Student: The target is a LacI family DNA-binding transcriptional regulator from Streptomyces: MVGQREWGDGLTSVSLDDRPAYVDAVRRLAELGHRRIAHVEGPQEFRHAHRRRSAWEETLRELGLPEGPVLPGGFTAEGGARATRELLTLAEPPTAIVYGNDLAATAGLSVAQELGVAVPDRLSVVGYDDTPLTRYTHPPPLSSARADARGWGEAAARALDRVLAGEEVAHVVLPPAEFVPRASIGPAPRP

The starting minibinder is: MVSRKKRVIVRLKRNIALRVYLEDEKGRKALIFNVLRGSDFPLGLPPPSEEEFENDIDHYMSPGEANPEDVEELIEEFRKVAEKYGLEFKVIR

The two are predicted to dock like this:
Amino acid sequence: MVGQREWGDGLTSVSLDDRPAYVDAVRRLAELGHRRIAHVEGPQEFRHAHRRRSAWEETLRELGLPEGPVLPGGFTAEGGARATRELLTLAEPPTAIVYGNDLAATAGLSVAQELGVAVPDRLSVVGYDDTPLTRYTHPPPLSSARADARGWGEAAARALDRVLAGEEVAHVVLPPAEFVPRASIGPAPRP
Amino acid sequence: MVSRKKRVIVRLKRNIALRVYLEDEKGRKALIFNVLRGSDFPLGLPPPSEEEFENDIDHYMSPGEANPEDVEELIEEFRKVAEKYGLEFKVIR
Repeated sequence: MVGQREWGDGLTSVSLDDRPAYVDAVRRLAELGHRRIAHVEGPQEFRHAHRRRSAWEETLRELGLPEGPVLPGGFTAEGGARATRELLTLAEPPTAIVYGNDLAATAGLSVAQELGVAVPDRLSVVGYDDTPLTRYTHPPPLSSARADARGWGEAAARALDRVLAGEEVAHVVLPPAEFVPRASIGPAPRP
Repeated sequence: MVSRKKRVIVRLKRNIALRVYLEDEKGRKALIFNVLRGSDFPLGLPPPSEEEFENDIDHYMSPGEANPEDVEELIEEFRKVAEKYGLEFKVIR
């Protein structure tokens, strides 16, 4: 056997660009007057968690806003709850939090309620995934990001076809996820 | 002896995630595609391990109300592609 590469070299992958949804979310919060916008990040060993954090950081920089606090949430309810409690008990708490996903954000809503912090009046909250159940299991309805799962699958099938045809197909980027604003964001509270 | 054909393997994890492998005649697998319903999927080089895939589902994503018809339609699209190239096709649930 001549020195063939191991199966999997040049692995084709299909990814969703989740940066635009985060950029839109942060820009909307800035338009609403927020300046201290925190992030509860997912595990940074995952590229999508890194992209989401980077989008949040870079957008703040582009808008000339202060670097907000960032805490690990691990994409979990427990991590989201812990991070939210820590953020909301700071001497100068954020007025908005952008979470790594809906699960962490939903836990954040619960912590805000426990601490008497009204959403959206005193705290704006943004998730990711646009999981349908979040609209019905929390007050208020959660602002989030929605991906086109069917379009994603169609792109994957086309990529498989090309790979099997002998084409070198490296990386396919799907259309970006869409920010879906709901009642969990509102104007920044006045001092 | 009859040689084992290459095949496309679709591994489902619940109704919210799936992985697509290409298997050669010697049973060696390469991950081609990684799907997590409703949001992102890990995009890494190298690809996530099976343990990392399980943890992503269990720790990071809420179960969705995925339309089962969309999942089955996607599986059928992969089957059609495999058939086009004379490959065997397997779904692991």

Tutor: All structures here, and whether each edit strengthens or weakens binding, are computed predictions that no measurement has confirmed.

Student: What comes of E to Q at position 65 and D to Q at position 70?

Tutor: Predicted affinity is about the same, so the start remains the baseline. In a shifted pose, loop residue Q65 trades a faint contact with target P132 for a hydrogen bond to target D129, and helix residue Q70 newly meets target A149.

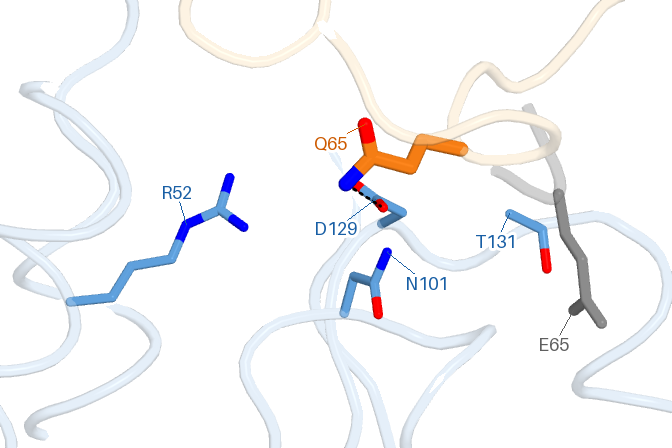
E to Q at position 65 near target D129 and T131, with the old side chain gray, the new orange and target residues blue. Throughout, dashed lines are the polar contacts of just the one model drawn; a bond that most other predictions lack is treated as absent in the text.

Student: And P to Y at position 42, with Y to V at position 85?

Tutor: The modelled interface deteriorates, and the binder cannot be placed reliably. Loop residue P42 originally rests on target F46, while helix residue Y85 hydrogen-bonds to target D161 and covers L164 and A165. Valine may be too short, but either edit could be responsible.

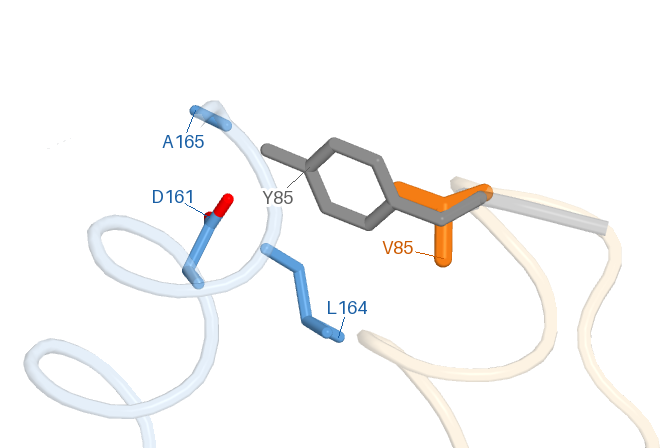
Y to V at position 85, laid onto the earlier pose beside target D161, L164 and A165.

Student: What about Y to L at position 60 and K to L at position 84?

Tutor: They are expected to hurt. Loop position 60 grazes target F46 either way, but leucine cannot keep helix residue K84's salt bridge to target D161, a plausible cause.

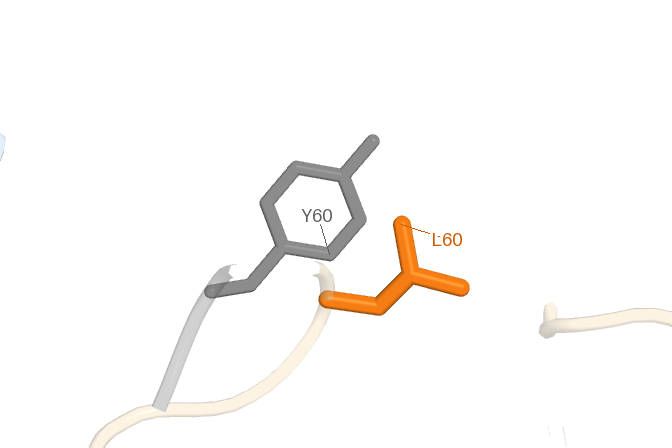
Y to L at position 60, with no target residue close enough to draw.

Student: N to S at position 34 and D to L at position 40?

Tutor: Predicted affinity hardly moves. Strand residue N34 only brushes target W152, and loop residue D40 target H48 and R51, so little is lost when their replacements make no lasting contact.

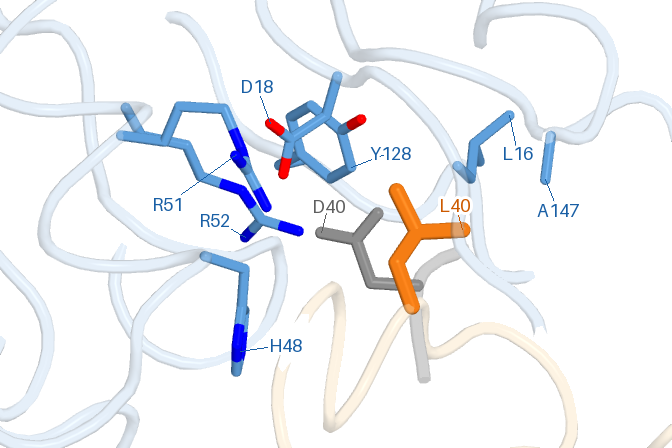
D to L at position 40, near target H48, R51 and R52.

Student: Suppose it is D to N at position 40, with S to P at position 62?

Tutor: The prediction is level. The pose shifts, N40 hydrogen-bonds to target H48, and loop residue P62 reaches target F75. Binder Y85 loses target A165, perhaps offsetting this.

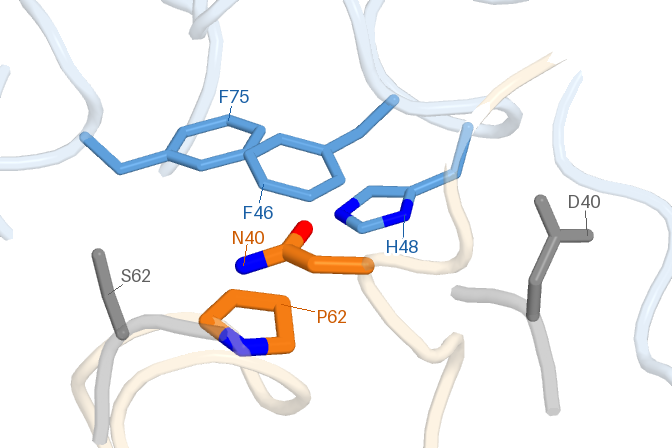
D to N at position 40 and S to P at position 62, with target F46, H48 and F75.

Student: How do the loop edits K to E at position 26 and S to L at position 62 fare?

Tutor: There is no clear predicted change. Position 26 stays off the target. Unlike serine, L62 nestles against target P43, F46, H48 and F75 in a shifted pose, so added contacts need not mean a gain.

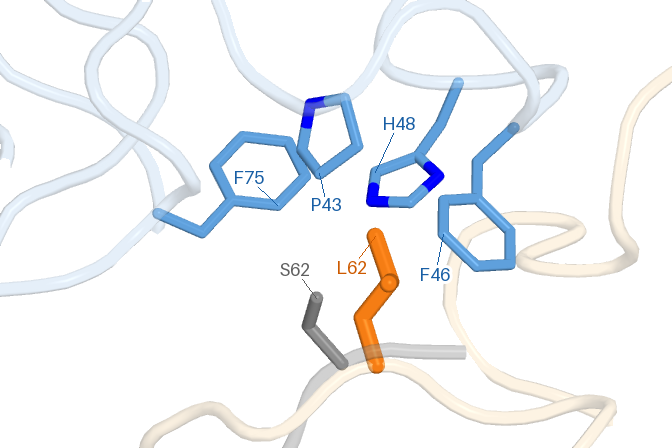
S to L at position 62, among target P43, F46, H48 and F75.

Student: D to I at position 40, Y to K at position 60 and E to K at position 73?

Tutor: The modelled interface is comparable. As the binder moves, I40 finds target V14 and S15, and K60 leans on target F46. Reversing the charge at helix position 73 removes a salt bridge to target R150, so the effects may cancel.

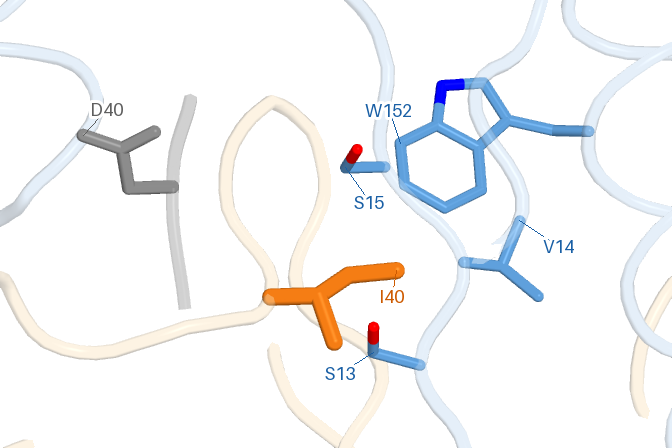
D to I at position 40, beside target V14 and S15.

Student: What about K to R at position 29 and Y to F at position 85?

Tutor: Predicted affinity holds steady. Strand position 29 loses only a glancing contact with target W7. F85 gives up the hydrogen bonds to target D161 but still covers D161, L164 and A165, suggesting tyrosine's hydroxyl is dispensable.

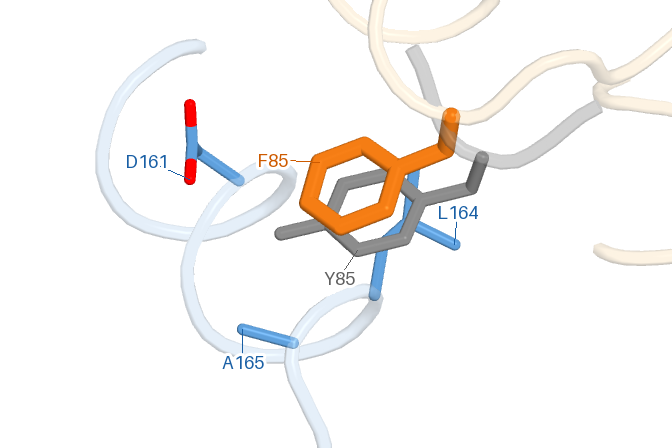
Y to F at position 85, against target D161, L164 and A165.

Student: S to D at position 39 and F to G at position 41?

Tutor: Neither a gain nor a loss is predicted. Loop position 39 stays marginal. Flexible G41 makes a backbone hydrogen bond with target R47, where phenylalanine has no steady contact, to no evident benefit.

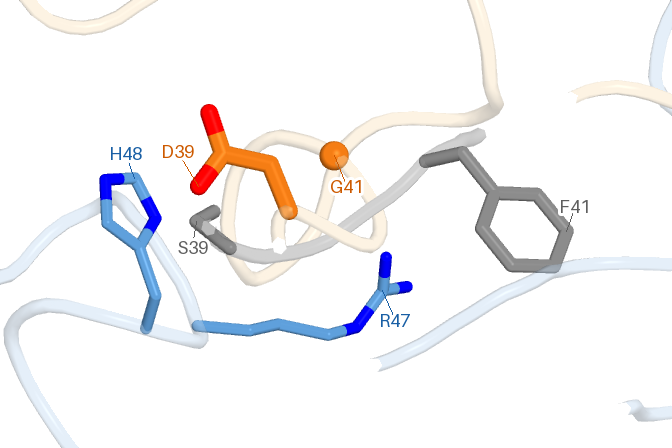
S to D at position 39 and F to G at position 41, near target R47 and H48.

Student: And S to W at position 39, with D to Q at position 40?

Tutor: The prediction is essentially unchanged. Q40 lies closer against target H48 in a shifted pose, but bulky W39 finds no partner.

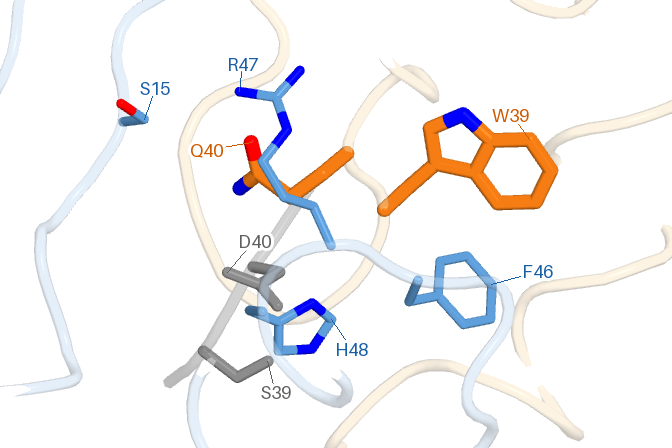
S to W at position 39 and D to Q at position 40, near target F46, R47 and H48.

Student: L to P at position 31, F to M at position 33 and S to T at position 49?

Tutor: Predicted affinity is higher, and this becomes the baseline. In the third strand, P31 settles on target L11, which leucine only skims. M33 keeps target V14 and A156 and adds T12, A159 and L160. The pose shifts, and binder N34 forms a backbone hydrogen bond with target T12. Flexible methionine may let the strand sit closer, though no edit is isolated. Loop position 49 stays out of contact.

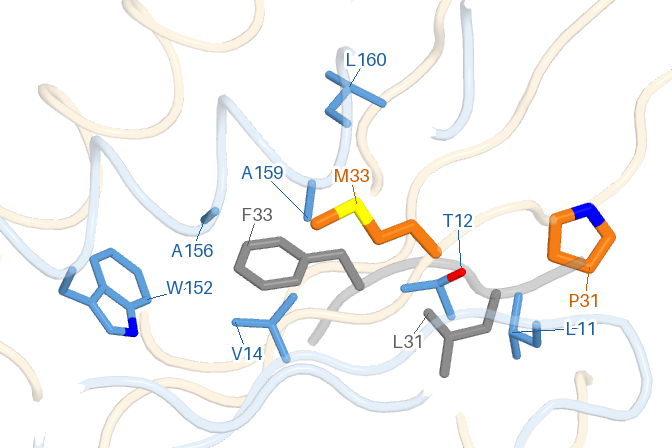
L to P at position 31 and F to M at position 33, with target L11, V14, A156 and L160.

Student: What follows from R to L at position 37 and Y to R at position 85?

Tutor: The modelled interface improves, and both edits carry forward. The pose shifts, with loop position 37 still against target W152, a suitable surface for leucine. R85 turns a hydrogen bond with target D161 into a salt bridge, while its long stem covers L164 and A165. Either edit could account for the gain.

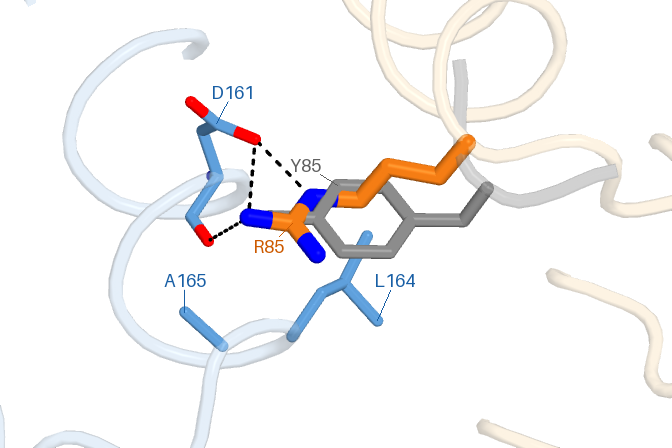
Y to R at position 85, beside target D161, L164 and A165.

Student: V to F at position 8 and L to N at position 43?

Tutor: That is a predicted loss. Strand position 8 moves from target L164 to L160. In the loop, N43 meets target R51 but lacks leucine's backbone bond to target E45 and contacts with R47 and H50. Binder P31 also leaves target L11, so the new pose may fit less well.

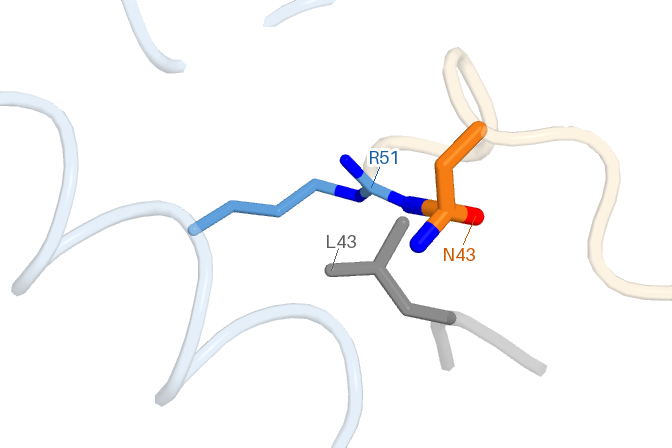
L to N at position 43, next to target R51.

Student: V to I at position 35 and F to L at position 78?

Tutor: These are expected to help, and they join the baseline. Strand position 35 stays on target V14. Helix residue L78 keeps target A156 and L160 but releases A157, while binder L74 gains target W152. A smaller side chain may let the helix settle, although isoleucine could contribute too.

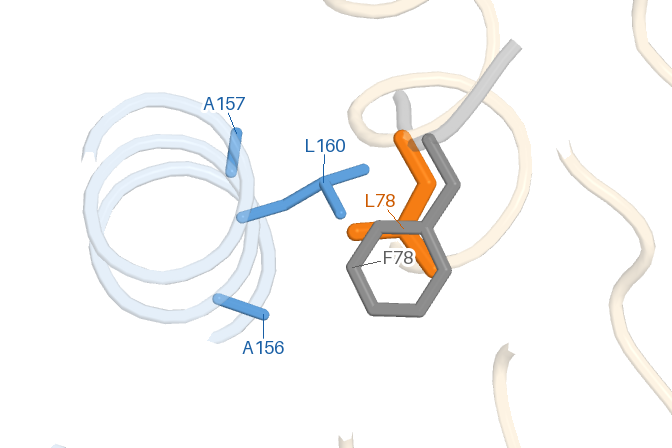
F to L at position 78, facing target A156, A157 and L160.

Student: P to M at position 31 and L to Y at position 37?

Tutor: Predicted affinity is lower, so both are dropped. The positions keep their target partners, L11 and W152, but binder R19 and N34 lose their bonds to target D9, and binder M33 loses target V163. The larger side chains may unsettle the strand.

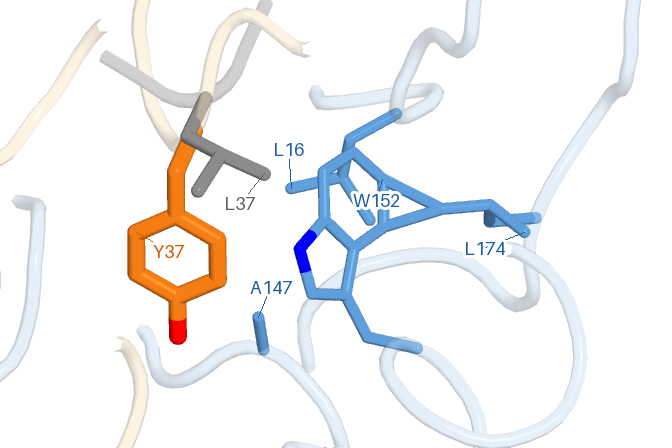
L to Y at position 37, near target L16, W152 and L174.

Student: F to Y at position 41 and P to H at position 63?

Tutor: The modelled interface is no better or worse. Y41 exchanges contact with target W7 for a backbone bond to target R47, and loop residue H63 keeps target F75 but loses T76. The baseline stands.

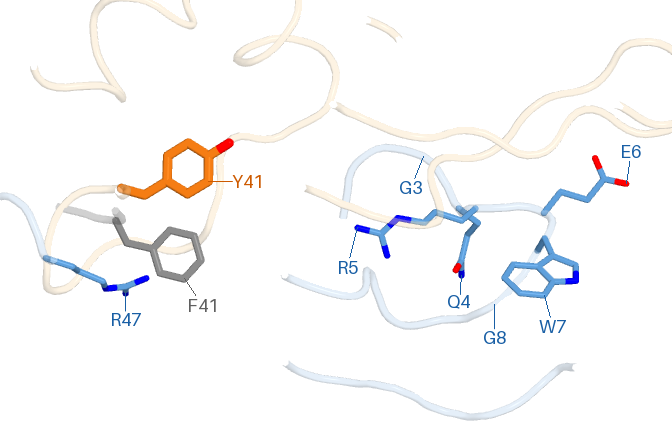
F to Y at position 41, near target W7 and R47.

Student: F to Y at position 41, L to I at position 43 and E to D at position 77?

Tutor: This combination is expected to hurt. The pose shifts, Y41 leaves target W7, and I43 abandons target E45 and R47 for V173. Helix position 77 keeps target G153. Y41 is tolerated in the previous round, so suspicion falls more on the other edits, perhaps isoleucine's branching.

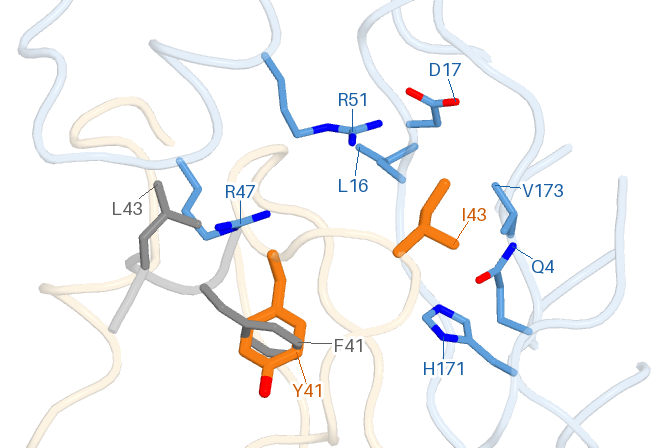
F to Y at position 41 and L to I at position 43, near target L16, R47 and V173.

Student: N to D at position 34 and L to A at position 37?

Tutor: The modelled interface deteriorates. D34 keeps its backbone bonds to target T12 and V14, but loses target W7 and the hydrogen bond to D9, plausibly through charge repulsion. Binder R19's salt bridge to that aspartate goes too. A37 still touches target W152, with less surface to offer.

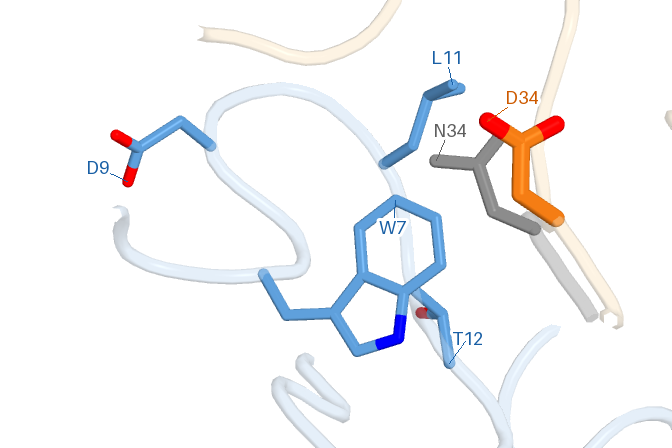
N to D at position 34, near target W7, D9, L11 and T12.

Student: Which design comes out best, and what does this target want?

Tutor: The baseline from round 14 has a confidently modelled interface and far higher predicted affinity than the start: MVSRKKRVIVRLKRNIALRVYLEDEKGRKAPIMNILLGSDFPLGLPPPTEEEFENDIDHYMSPGEANPEDVEELIEELRKVAEKRGLEFKVIR

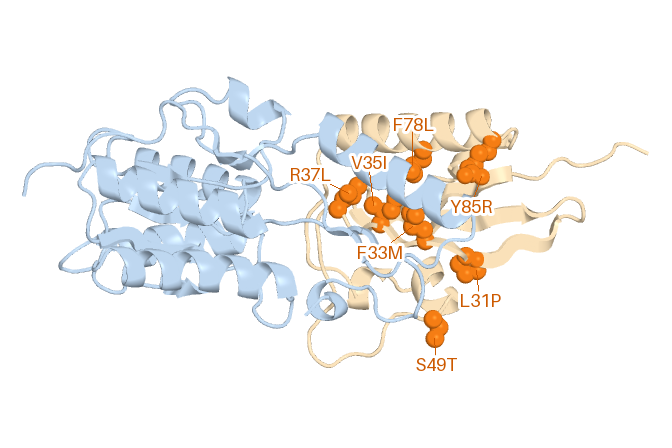
The final complex, with the target pale blue, the binder pale orange and changed side chains as orange spheres.

Tutor: The predictions favor a binder strand that pairs with target T12 and V14 through the backbone at positions 34 and 36. Around it, they favor P31 on target L11, flexible M33 reaching target L160 and V163, I35 on target V14, neutral N34 bonding to target D9, and mid-sized L37 on target W152.

Along the binder helix, L74, L78 and V81 supply nonpolar cover from target W152 to L160, and long, positive R85 pairs with target D161. In the loop, L43 holds beside target E45 and R47.

The predictions disfavor designs with valine at 85, leucine at 84, aspartate at 34, bulk at 8 or 31, tyrosine or alanine at 37, or a replacement for L43. Each of these comes with other edits, so individual blame remains an inference.